An arginine on an exposed helix, with more arginines on either side, sits at the middle of this site on the copper-sensing transcriptional repressor CsoR. The binder is a 94-residue minibinder. All structures and binding outcomes here come from computation, not measurement.

Target sequence: MTPEALESERAQAQKRALNRLKRARGQLDAVIRAVEEGRRCSDIVTQLAAVNSALQRAGFSVISSTMRDCASNKEQTPEDVEAQFKELEKLFLSLS

Starting binder sequence: MSEEERRKRAKNVLEEARGLAPYYDLNDPEDLFELAGDIIRLLQLDGFEDEAEELKERMAEIKDPSLVVGAILEVLQKIDPSMTPEEIFDYLFN

Here is the predicted structure of the unmutated complex.
Amino acid sequence: MTPEALESERAQAQKRALNRLKRARGQLDAVIRAVEEGRRCSDIVTQLAAVNSALQRAGFSVISSTMRDCASNKEQTPEDVEAQFKELEKLFLSLS
Amino acid sequence: MSEEERRKRAKNVLEEARGLAPYYDLNDPEDLFELAGDIIRLLQLDGFEDEAEELKERMAEIKDPSLVVGAILEVLQKIDPSMTPEEIFDYLFN
């Protein structure tokens, strides 16, 4: 795989993560407006739970993109890579 | 809901959907189903419960992701009959 192909995959992964963040933001904005307008609490809470799930998926996309960058970095020792993966795992579980 | 209030809420659903649409890849089946789910939730927030349930039922029966956009457009046309499905598509994605 060429350096250009690797950079394109990184750019695509970053774009997917950014798009998932923007989707979650848009859904949160809709919830905020629903609260301001006095919509039904049951609908607001249901939508807020969906926003939380969307943020978790966005966070996973960010972590996954970072793991691809880490796995492609040949200058790190196996111990450094292991420590980075463990830290990323902790961050992912904190989003759950 | 009065006809005037219904038109205001339908416009709000379409405006909110337009704000989300650019961030979905229509060639990605997972994104298509997520978009439909987000449209269902927008419909619910603005009081279009029958239309939200219809889209939810249609999505449960869809096996071919290429049918998802059409289902969304047909349901959205029911909240705003002044637009054709093609006009709604252009509004959301262009």

Every mutation is in the binder, and each mutant is compared with the parent, the best design up to that point.

## D31L

Does the D31L mutant retain, exceed or fall short of the parent's binding? It is predicted to fall far short. D31, on helix 2, forms a salt bridge with target R23, and the mutant has no reliable bound structure. Leucine probably leaves that arginine's charge poorly compensated.

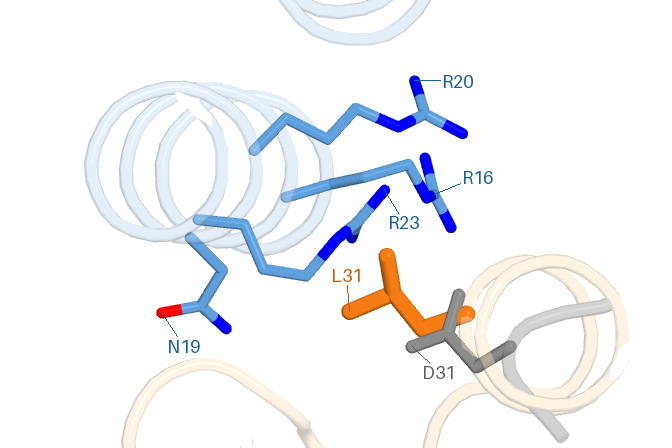
D31L, with the old side chain gray, the new one orange, and target R16, N19, R20 and R23 blue. Here and below, any dashes link polar atoms that lie close in one sampled model; the text goes by what most predictions agree on, which may be fewer bonds.

## E34Y and R41L

In which direction do E34Y and R41L push binding? Downward, by prediction. On the parent's helix 2, E34 pairs with target R23 and R57, while R41 rests against target Q47 and A50. The mutant cannot be placed with confidence, and either mutation could be responsible.

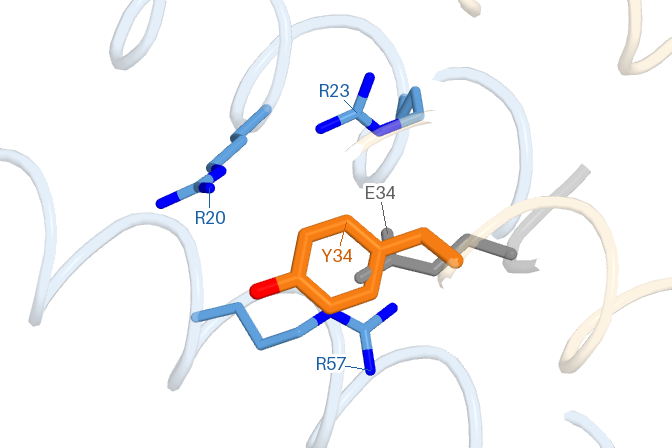
E34Y beside target R20, R23 and R57.

## N12E

Would you agree or disagree that N12E makes a better binder? Agree: it is predicted to bind better. N12, on helix 1, has no lasting contact, whereas E12 lies against target R33. Its reach and charge may outweigh both the nearby negative charge of target E37 and the contacts lost by binder L20 and E30. N12E is carried forward.

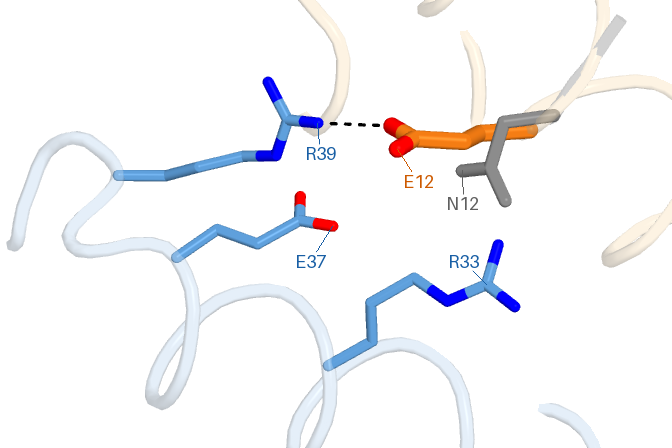
N12E beside target R33, E37 and R39.

## Y24W and E49Q

Does the mutant with Y24W and E49Q lose affinity? Yes, predicted affinity drops. Either ring at loop position 24 leans on target R23, but Q49, on helix 3, gives up the salt bridge to target R40. That loss is a plausible cause, though the larger ring may also contribute.

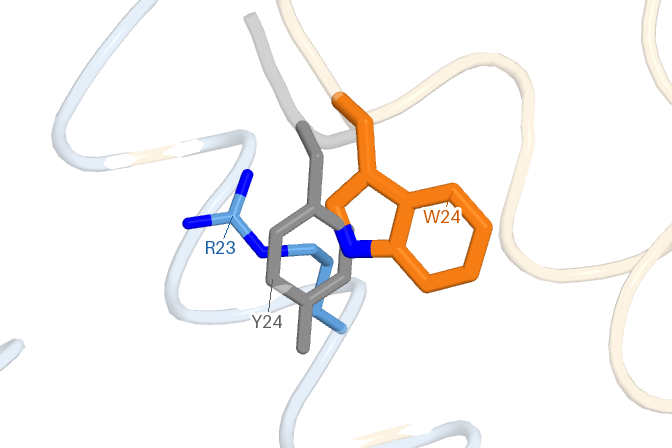
Y24W beside target R23.

## L20H and D46R

With L20H and D46R, does binding match, exceed or fall short of the parent's? It is computed to fall short. On helix 1, H20 presses against target R23, G26 and Q27, which L20 only grazes. On helix 2, R46 turns a like-charge encounter with target E37 into a salt bridge. These favorable-looking contacts do not explain the decline.

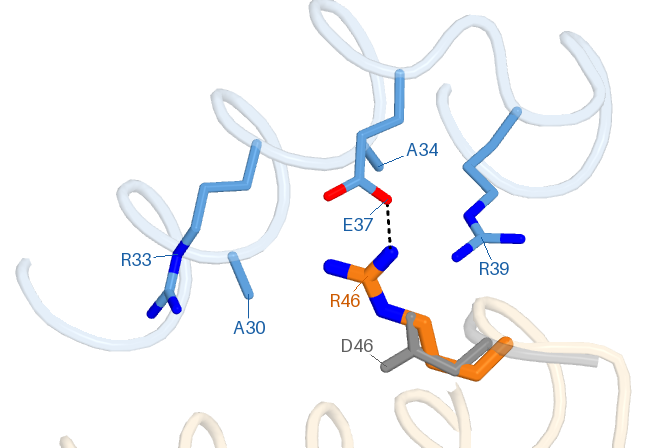
D46R beside target A30, R33, A34, E37 and R39.

## Y23Q

Which way does Y23Q move binding? Sharply downward, in the prediction. The binder's loop residue Y23 lies across target N19 and K22 and makes a backbone hydrogen bond with target R23. The mutant finds no dependable placement, suggesting that glutamine cannot replace the ring's broad packing surface.

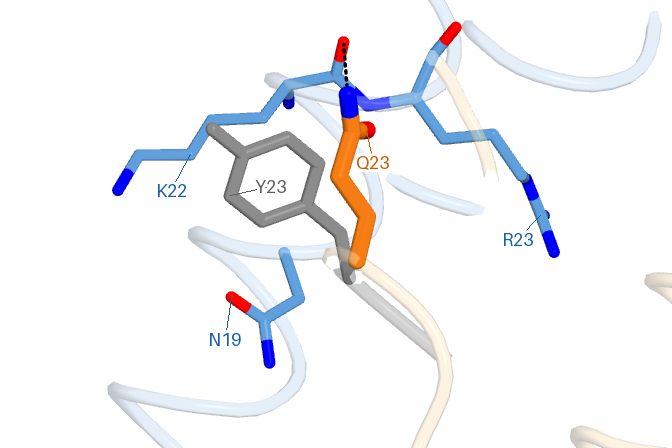
Y23Q beside target N19, K22 and R23.

## E12D and L20D

Is it fair to say that E12D with L20D improves binding? No, modelled binding is worse. The shorter D12 loses touch with target R33, and D20 only brushes target R23 and Q27. The binder shifts, taking its E16 and L45 off target A30. Neither mutation can be blamed alone.

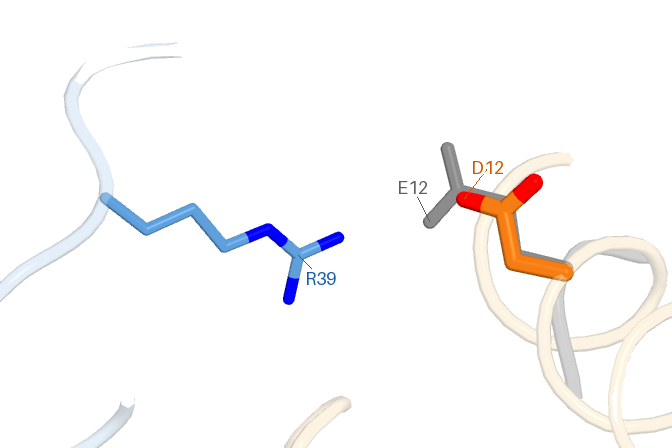
E12D near target R39, with the old binder laid onto the new pose.

## E34Q

Does the E34Q mutant lose affinity? Yes, a loss is predicted. In this parent, E34 forms salt bridges with target R20, R23 and R57, while Q34 makes only a hydrogen bond to R23. The side chains are similar in size, so the negative charge is probably what matters.

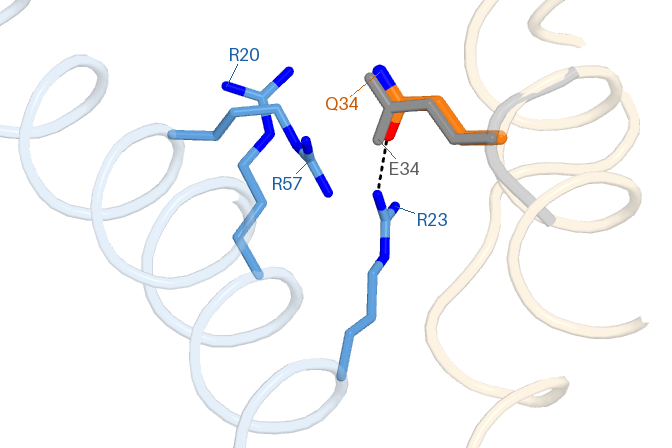
E34Q beside target R20, R23 and R57.

## E16K and E30A

Does the mutant with E16K and E30A equal, surpass or trail the parent? It trails in predicted binding. K16, on helix 1, keeps the contact with target A30 but brings a positive charge close to target R33. Position 30, on helix 2, has no stable contact before or after, so repulsion at 16 is the likelier cause, though it is not isolated.

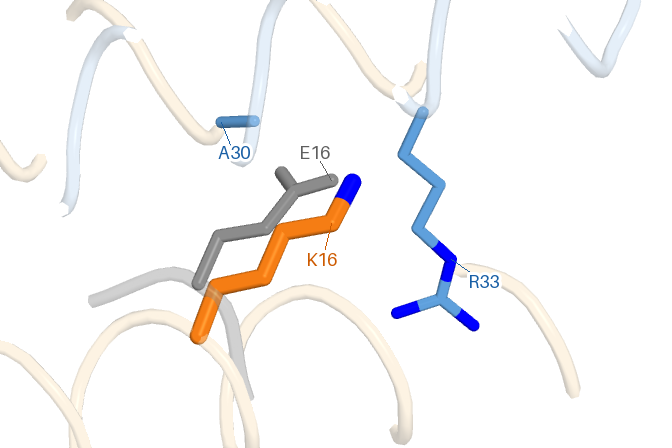
E16K beside target A30 and R33.

## D31N

In which direction does D31N push binding? Computed binding goes down. The salt bridge with target R23 becomes a neutral hydrogen bond. Keeping a polar partner for the arginine may explain why asparagine costs less than leucine does.

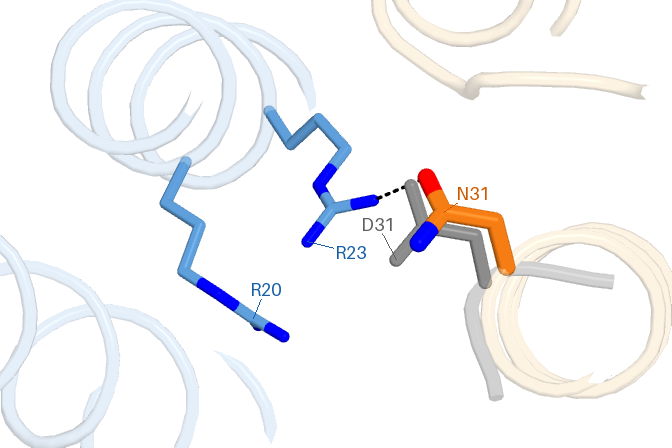
D31N beside target R20 and R23.

## E49Y

Would you accept the claim that the E49Y mutant binds better? Yes, it is expected to. E49 forms a salt bridge with target R40, whereas Y49 rests against target D43 and hydrogen-bonds to it. Tyrosine offers a ring and an uncharged hydrogen-bond donor, which probably suit this patch of mixed charge. E49Y joins N12E in the parent.

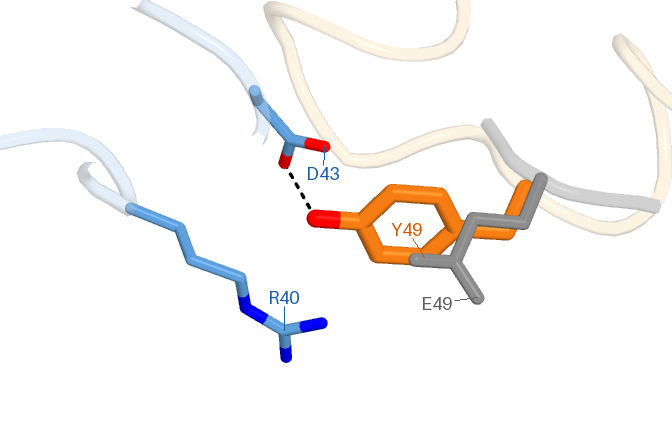
E49Y beside target R40 and D43.

## E16R

Does E16R cost affinity? Yes, modelled affinity falls. Binder R16 touches target A30 and R33, but the glutamate's salt bridge with R33 gives way to neighboring positive charges. This single mutation supports the repulsion suspected for lysine at the same position.

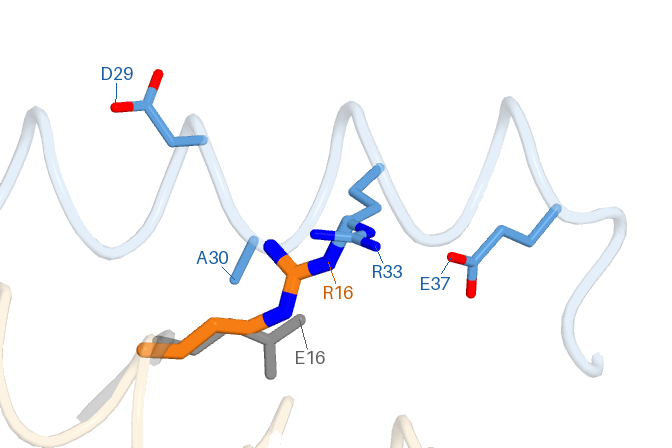
E16R beside target D29, A30, R33 and E37.

## R9K

Does the R9K mutant retain, exceed or fall short of the parent's binding? It is expected to fall short. R9, on helix 1, pairs with target E37 and lies against target R39 despite their shared charge. Lysine loses both contacts yet stays near R39, apparently keeping the repulsion without the compensation. Binder E12 also leaves target R33.

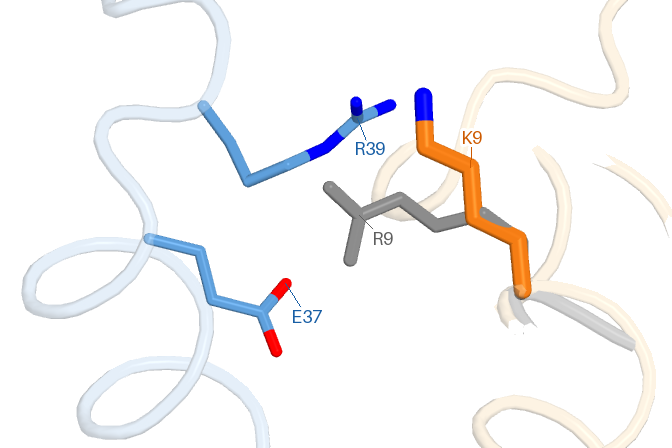
R9K beside target E37 and R39.

## E30L and L45I

Where do E30L and L45I take binding? Far downward, by prediction. L45, on helix 2, nestles among target A30, A34, D43, I44 and Q47. Of these, I45 reaches only Q47, although its backbone hydrogen bond with target R39 survives. E30L removes just a glancing contact with target R20. Isoleucine's branching near the backbone is the likelier problem, but the mutations are not tested separately.

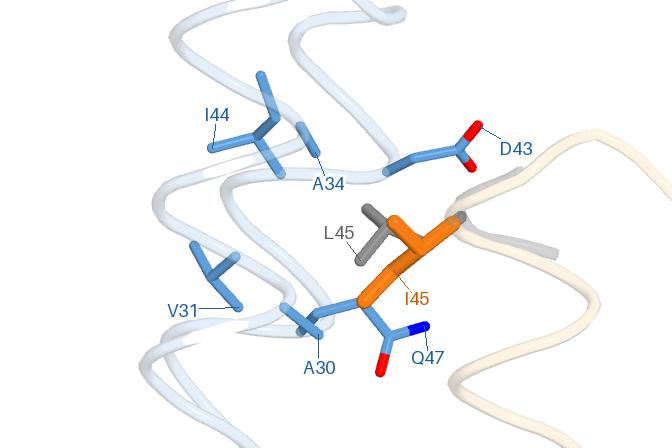
L45I among target A30, V31, A34, D43, I44 and Q47.

## R9S and L20I

Would you agree or disagree that R9S with L20I makes a better binder? Agree: predicted binding improves. S9 gives up the salt bridge to target E37 but hydrogen-bonds to target R39, with none of the repulsion of arginine or lysine. Packing at position 20 moves from target Q27 to G26, and binder L45 loses its backbone hydrogen bond to R39. Either mutation could supply the gain, and both are carried forward.

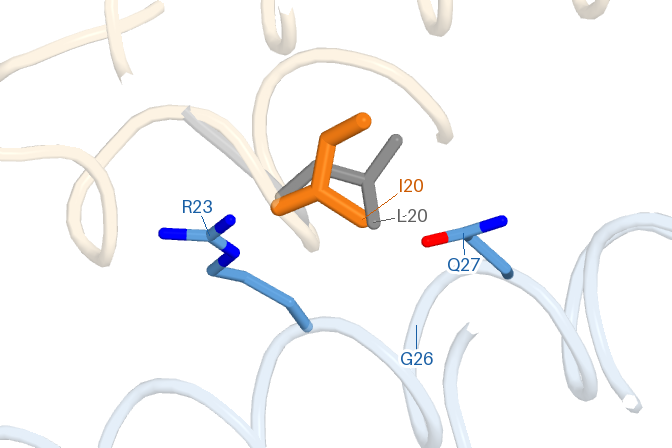
L20I beside target R23, G26 and Q27.

## E34K and Y49S

Does the mutant with E34K and Y49S lose affinity? Yes, the predicted loss is large, and no trustworthy bound arrangement emerges. Lysine would put a positive charge where E34 pairs with target R20, R23 and R57. Serine removes the tyrosine that packs against and hydrogen-bonds to target R40 and D43. Both could hurt.

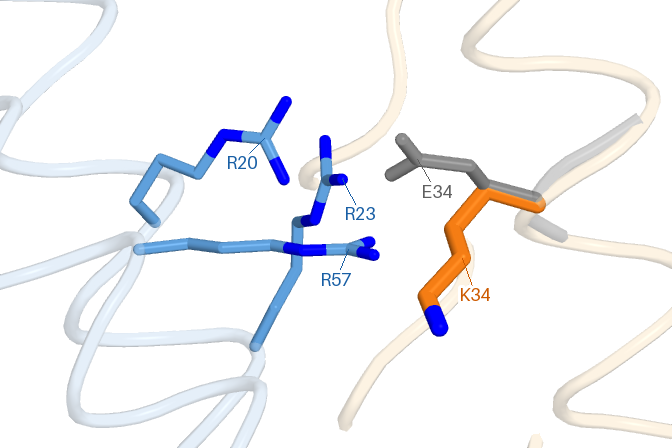
E34K beside target R20, R23 and R57, with the mutant laid onto the parent's pose.

## What CsoR wants from a binder

The best design carries R9S, N12E, L20I and E49Y, and is predicted to bind far better than the start.

Its sequence: MSEEERRKSAKEVLEEARGIAPYYDLNDPEDLFELAGDIIRLLQLDGFYDEAEELKERMAEIKDPSLVVGAILEVLQKIDPSMTPEEIFDYLFN

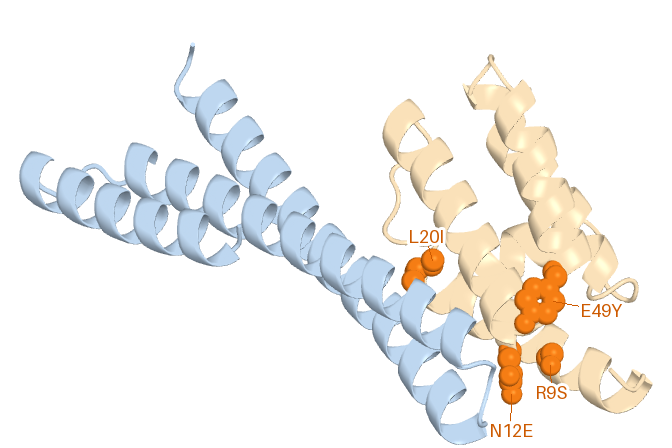
The final complex, with the target pale blue, the binder pale orange, and side chains that differ from the start as orange spheres.

The predictions favor acidic side chains facing the target's arginines: D31 at R23, E34 among R20, R23 and R57, and E12 and E16 near R33. They also favor shaped packing, with binder Y23 across target N19 and K22, binder L45 in the hollow around target A34 and I44, and binder Y49 against target R40 and D43. A small polar residue at binder position 9 and isoleucine at 20 are favored as a pair.

They argue against neutralizing binder positions 31 or 34, putting a positive charge at 16, or removing the ring at 23. Less certainly, they disfavor isoleucine at 45. Extra contacts alone, as with L20H and D46R, do not guarantee better predicted binding.